# Designing a minibinder against a DUF6129 domain

A lone arginine sits in a loop of this binding site, among acidic residues and a patch of hydrophobic side chains. It belongs to the target, a DUF6129 domain-containing protein from Aquaspirillaceae, possibly represented here by just one domain. All structures and binding effects below are model predictions, and experiments might show something different.

Target sequence: MIAADMLDTIADAVAHTPDAASLRSRFPDLHVTECSEDDMPVRANPVRETAGHLIYLVTGASGHCLSLTHETDLATGIVVACRSTDD

Starting 90-residue minibinder: SLYFVTLIRFLDENQKGAEFMNFYAKSPKEIKEIAEKNGIPVDYKKFKSKVNKHDYKKYGKGRPLRVKFYDKKGRRVASARIELVDPNQN

Computed backbone of the complex, before any changes:
């Protein structure tokens, strides 16, 4: 479960210190998955955006198998997708 | 070599959903086997070449390899992010 104000705090952290190690240190109960915007399905919608990254919610019992969700009540982690700048 | 893999399988119907599978693998063959077990077709000759040719620079200090997987109709059905893992840094 990720409350809406916790999500705002997470988005602020991603905006300033987006690396997964820093995010995991600050939010130790949060699963953090890194990828690129290009790795995501075309029609998936982020729940928050920063200048450099898109933030999606995931749900799952562990970090081994997670599914995208829009439900903050179900969320156990995030995906931090770097906006593509290499193309 | 030890790889950390984030495999992103696109849910076919709406292309809005995805499943994320995070795992360690010892070889490109092991990655291919996990992908195929989850219904992702892999051109193994090309995939193995990409993994082996990628410039990881050094354990844990290089960039990850990003791979896209397509079905027979040319539609992207999955992506993977593959890191070379330093076995001495847990």
């Amino acid at each position: 479960m990720i409350a809406a104000d916790m999500l705002d705090t997470i988005a602020d952290a991603v905006a300033h210190t987006p690396d997964a190690a820093s995010l995991r240190s600050r939010f130790p109960d949060l699963h953090v998955t890194e990828c690129s915007e290009d790795d995501m399905p075309v029609r998936a919608n982020p729940v928050r955006e920063t200048a450099g990254h898109l933030i999606y919610l995931v749900t799952g019992a562990s970090g081994h198998c997670l599914s995208l969700t829009h439900e903050t009540d179900l969320a156990t982690g995030i995906v931090v997708a770097c906006r593509s700048t290499d193309d | 070599s030890l790889y950390f893999v984030t495999l992103i399988r696109f849910l076919d119907e709406n292309q809005k959903g995805a499943e994320f599978m995070n795992f360690y693998a010892k070889s490109p063959k092991e990655i291919k086997e996990i992908a195929e077990k989850n219904g992702i077709p892999v051109d193994y000759k090309k995939f193995k070449s990409k993994v082996n040719k990628h410039d990881y620079k050094k354990y844990g200090k290089g960039r990850p390899l990003r791979v896209k997987f397509y079905d027979k109709k040319g539609r992207r059905v999955a992506s993977a992010r593959i890191e070379l893992v330093d076995p001495n840094q847990n």

In the starting model, the binder's second strand paired with the target's backbone from H64 to L68, and binder F20 lay among the target's hydrophobic residues. Neighboring binder strands faced the target's acidic stretch, E34 to D39. Every mutation was made in the binder, and each mutant was compared with the current lead, the best design up to that point.

## The first strand and the region around R43

In the presence of I8Y, predicted binding appeared greatly diminished. Binder I8, on the first strand, had rested against target C35 and D39, whereas the mutant could not be placed reliably on the target. Tyrosine's long, rigid ring probably exceeded the space available.

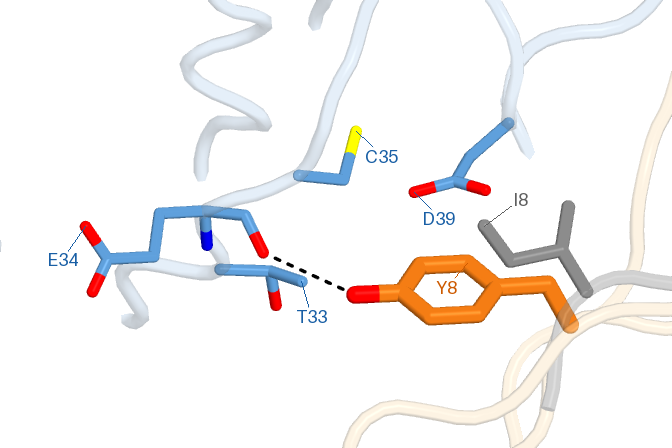
I8Y near target T33, E34, C35 and D39, with the old side chain in gray, the new one in orange and target residues in blue. Only one of the repeated predictions is pictured each time, with dashes for its possible hydrogen bonds; the description keeps to bonds found in a majority of the models.

With G17D, the predicted affinity stayed about where it was. Both glycine and aspartate only grazed target P41 and L68, suggesting that this loop position had room for a side chain but little use for it. The mutation was not kept.

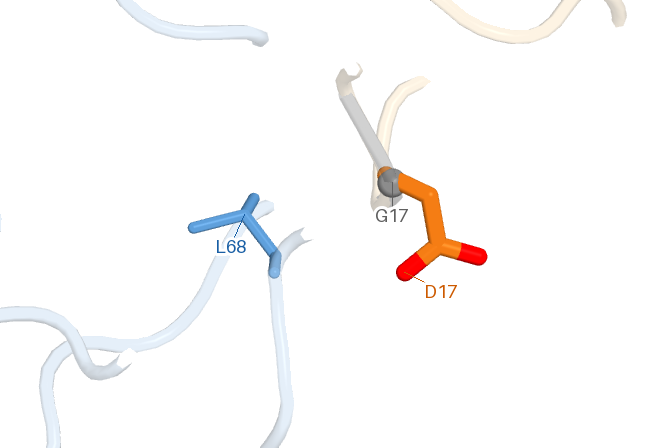
G17D beside target L68.

Under K16E, the modelled affinity moved upward. Lysine in this binder loop had lain against target R43, placing positive charges side by side. Glutamate preserved the contact and added a salt bridge, so exchanging repulsion for attraction was the likely benefit. This mutant became the current lead.

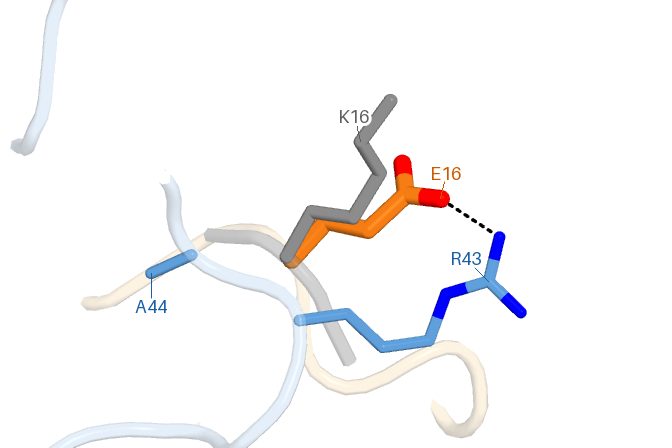
K16E with target R43 and A44.

In the presence of A18S, computed binding appeared diminished. Binder A18, on the second strand, had nestled against target P41 and L68. Serine kept the backbone hydrogen bond to L68 but no longer packed against it. A hydroxyl probably suited this nonpolar spot poorly, and new polar contacts with target D38 and D39 elsewhere did not compensate. Alanine stayed.

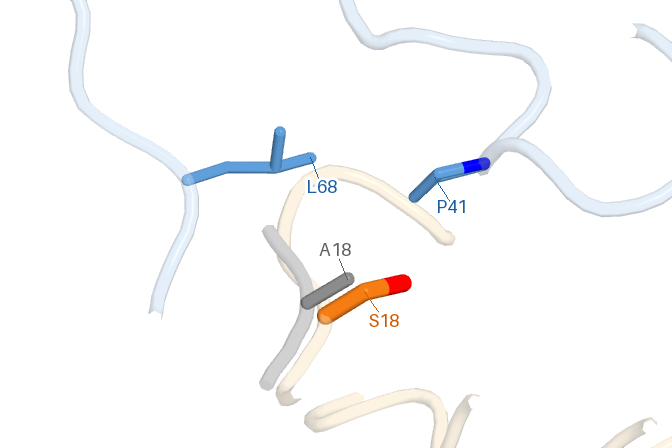
A18S with target P41 and L68.

## The aspartates and the hydrophobic patch

With K68H, the predicted affinity was essentially unchanged. Binder K68, on the third strand, had formed a salt bridge with target D38. Histidine instead hydrogen-bonded to the backbone of D38 and to D39, apparently an even trade, and was not adopted.

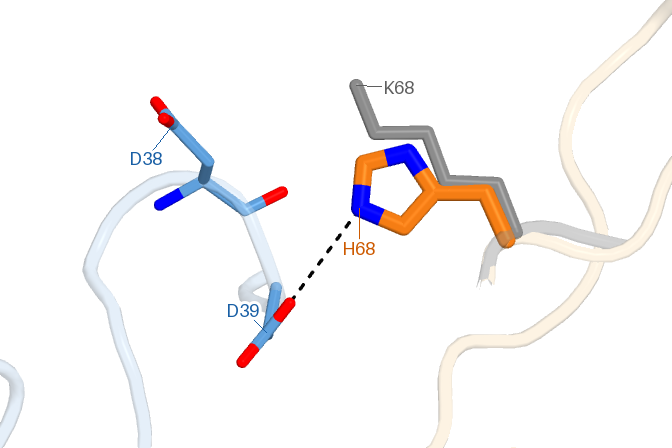
K68H facing target D38 and D39.

Under I8Y, now made in the lead carrying K16E, the modelled affinity moved sharply downward. Again, isoleucine's fit against target C35 and D39 gave way to a complex with no dependable arrangement. The better charge pairing at target R43 did not rescue the tyrosine.

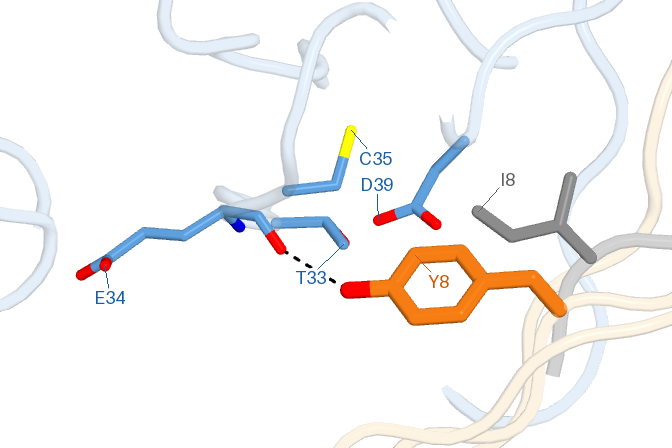
I8Y with target T33, E34, C35 and D39.

In the presence of F20W+K68I, predicted binding appeared much weaker. Binder F20 had packed among target M40, V58, L66, L68 and V79, while binder K68 had paired with D38. The mutant found no convincing position on the target. Tryptophan may have overfilled the patch, and isoleucine offered the aspartates no polar partner, but their effects could not be separated.

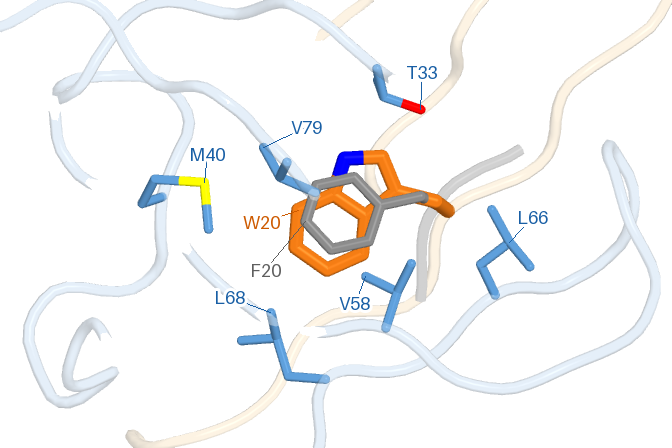
F20W among target T33, M40, V58, L66, L68 and V79.

With K68Q, the computed affinity held roughly steady. Glutamine exchanged the salt bridge to target D38 for a hydrogen bond to D39. Together with the histidine result, this suggested that a polar side chain could serve here without a positive charge. The current lead kept its lysine.

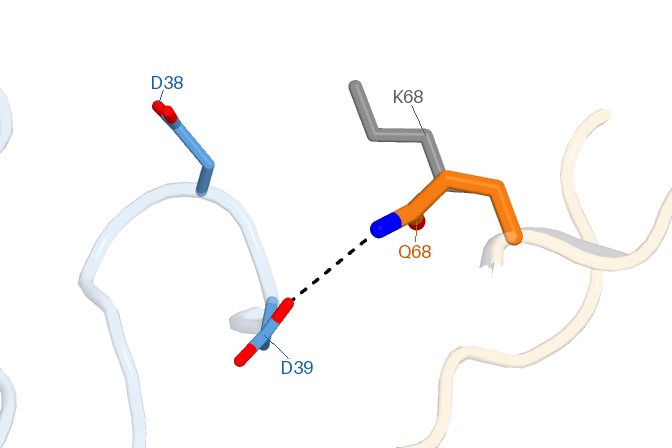
K68Q facing target D38 and D39.

## The ends of the paired strand

Under A18E+N22M, the predicted affinity dropped steeply. Binder A18 had contacted target P41 and L68, and N22, farther along the strand, had hydrogen-bonded to target G63 and H64. No trustworthy complex emerged for the mutant. Burying a charge where even serine had fared poorly was a plausible cause, although methionine may have contributed.

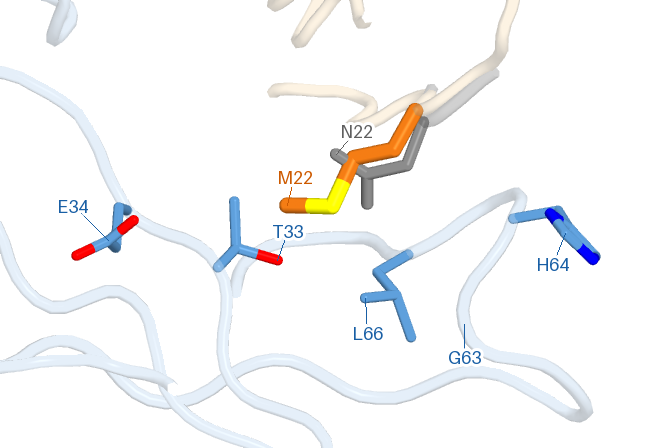
N22M, with the mutant laid onto the earlier design's pose, near target T33, E34, G63, H64 and L66.

In the presence of N22Y+S79T, modelled binding appeared enhanced. Binder Y22 gave up the hydrogen bond to target G63 but kept the backbone pairing with H64. It also packed against target H31, T33, H64 and L66 and hydrogen-bonded to T33, a good use of a ring tipped with a hydroxyl. On the binder's fourth strand, T79 contacted target D39 just as serine had, while R81 traded its salt bridge with target E34 for a bond to that residue's backbone. The new contacts pointed toward tyrosine, but neither mutation was tested alone. Both entered the current lead.

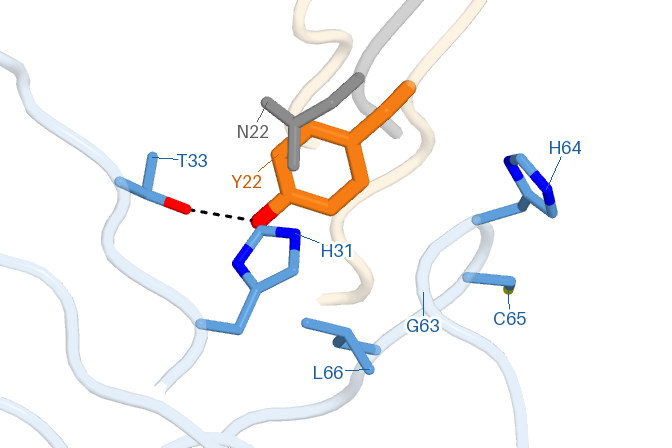
N22Y with target H31, T33, G63, H64, C65 and L66.

With Q15W+E16K, the predicted affinity fell. In the current lead, binder Q15 had packed against target P41 and V42 and made backbone hydrogen bonds with R43 and A44. Tryptophan merely brushed P41 and R43. Binder E16 had touched R43, though without a salt bridge in this model, and lysine brought a like charge back beside it. Either mutation could have hurt, and neither was kept.

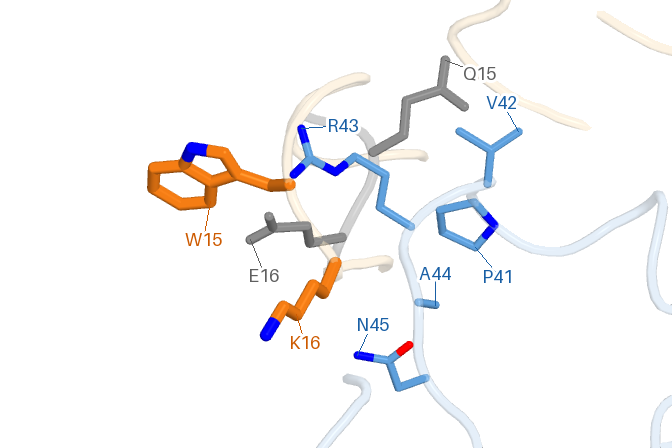
Q15W+E16K beside target P41, V42, R43, A44 and N45.

## Around D39, P41 and the periphery

Under R66H, the computed affinity moved upward. Binder R66, on the third strand, had packed against target S36 and D39 and formed a salt bridge with D39. Histidine let go of S36 but still packed against D39, now with a hydrogen bond, and binder R81 regained its salt bridge with target E34. The compact ring may have fitted more easily than a long, flexible arginine, though the contacts did not settle the reason. This mutant became the current lead.

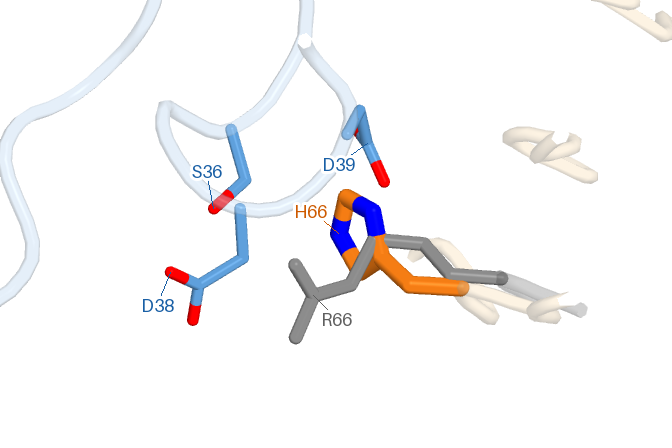
R66H near target S36, D38 and D39.

In the presence of F4Y, predicted binding appeared unaffected. Neither ring at this first-strand position made lasting contact with the target, so the added hydroxyl had no evident partner there. Phenylalanine stayed.

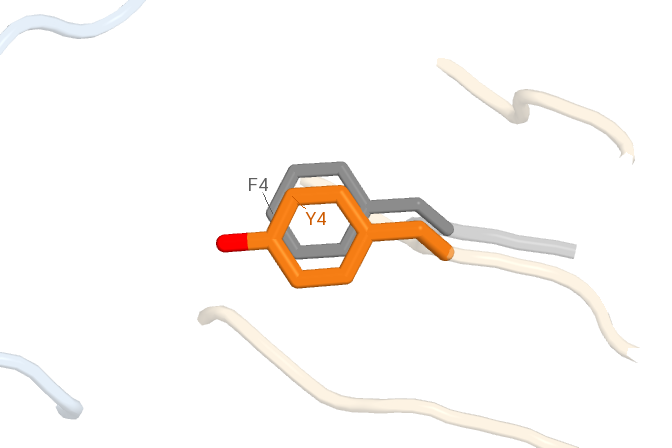
F4Y, with no target residue close enough to be drawn.

With E13P, the modelled affinity stayed near its previous level. Neither residue at this loop position engaged the target consistently. The loop apparently tolerated proline's restricted backbone without gaining from it, and the mutation was set aside.

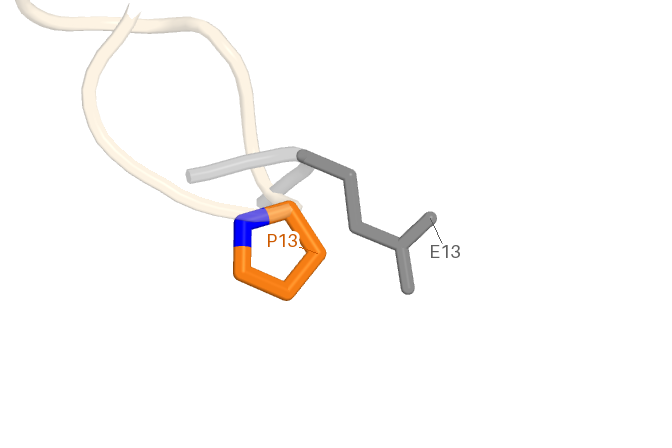
E13P, with no target residue near enough to show.

Under F10M+A18V, the predicted affinity moved far downward. Binder F10, on the first strand, had covered target M40 and P41, but methionine reached only P41. Binder V18 still packed against target P41 and L68, yet lost alanine's backbone hydrogen bond to L68, and binder E16 lost touch with target R43. The branched valine may have pried the paired strands apart, though the missing aromatic ring could have mattered too. Neither mutation was retained.

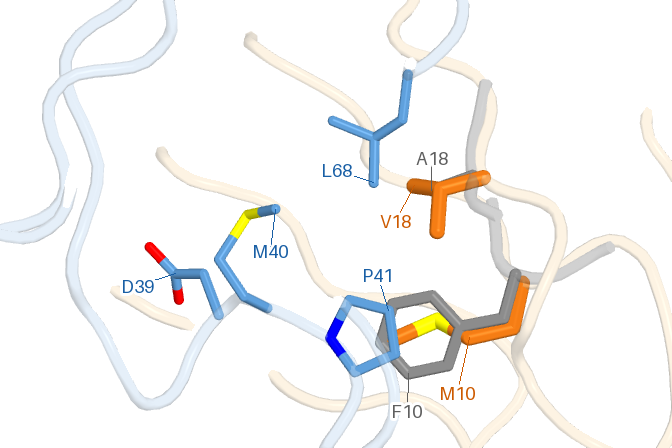
F10M+A18V with target D39, M40, P41 and L68.

In the presence of Y56F, computed binding appeared much the same. This binder loop position had no sustained contact with the target, with or without the hydroxyl, and the current lead remained in place.

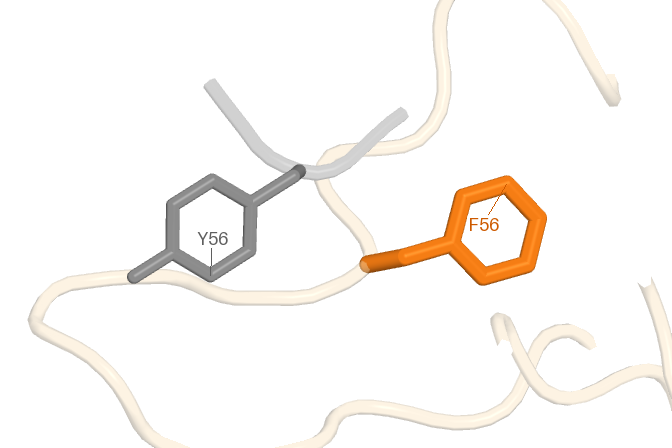
Y56F, with no target residue within drawing range.

## The whole interface

The best design carried K16E+N22Y+R66H+S79T. It was predicted to bind far better than the starting design, and its interface was modelled with confidence.

Final sequence: SLYFVTLIRFLDENQEGAEFMYFYAKSPKEIKEIAEKNGIPVDYKKFKSKVNKHDYKKYGKGRPLHVKFYDKKGRRVATARIELVDPNQN

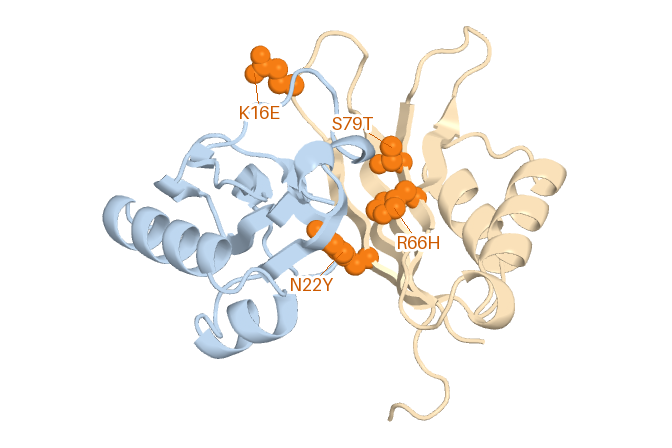
The final complex, with the target in pale blue, the binder in pale orange and side chains that differ from the start as orange spheres.

The predictions favor a binder strand that pairs with the backbone of target H64, L66 and L68. Along it, they favor a small, nonpolar alanine at binder position 18, phenylalanine at 20 in the hydrophobic patch, and tyrosine at 22 reaching target H31 and T33. Binder I8 against target D39 and F10 over target M40 and P41 support this core.

Around it, the predictions favor glutamate at binder position 16 beside target R43, and hydrogen-bond donors toward target D39, namely histidine at 66 and threonine at 79, though serine made the same contacts there. Binder R76 and R81 were never varied, but held the backbone of target D38 and M40 and the side chain of E34, respectively. Binder position 68 accepted several polar residues, and the mutations at 4, 13, 17 and 56 made little difference.

The clearest things to avoid in the binder are tyrosine at 8, serine at 18 and lysine at 16. Larger residues at 18, tryptophan at 15 or 20, and methionine at 10 also look unfavorable in the predictions, although each was seen only alongside another mutation.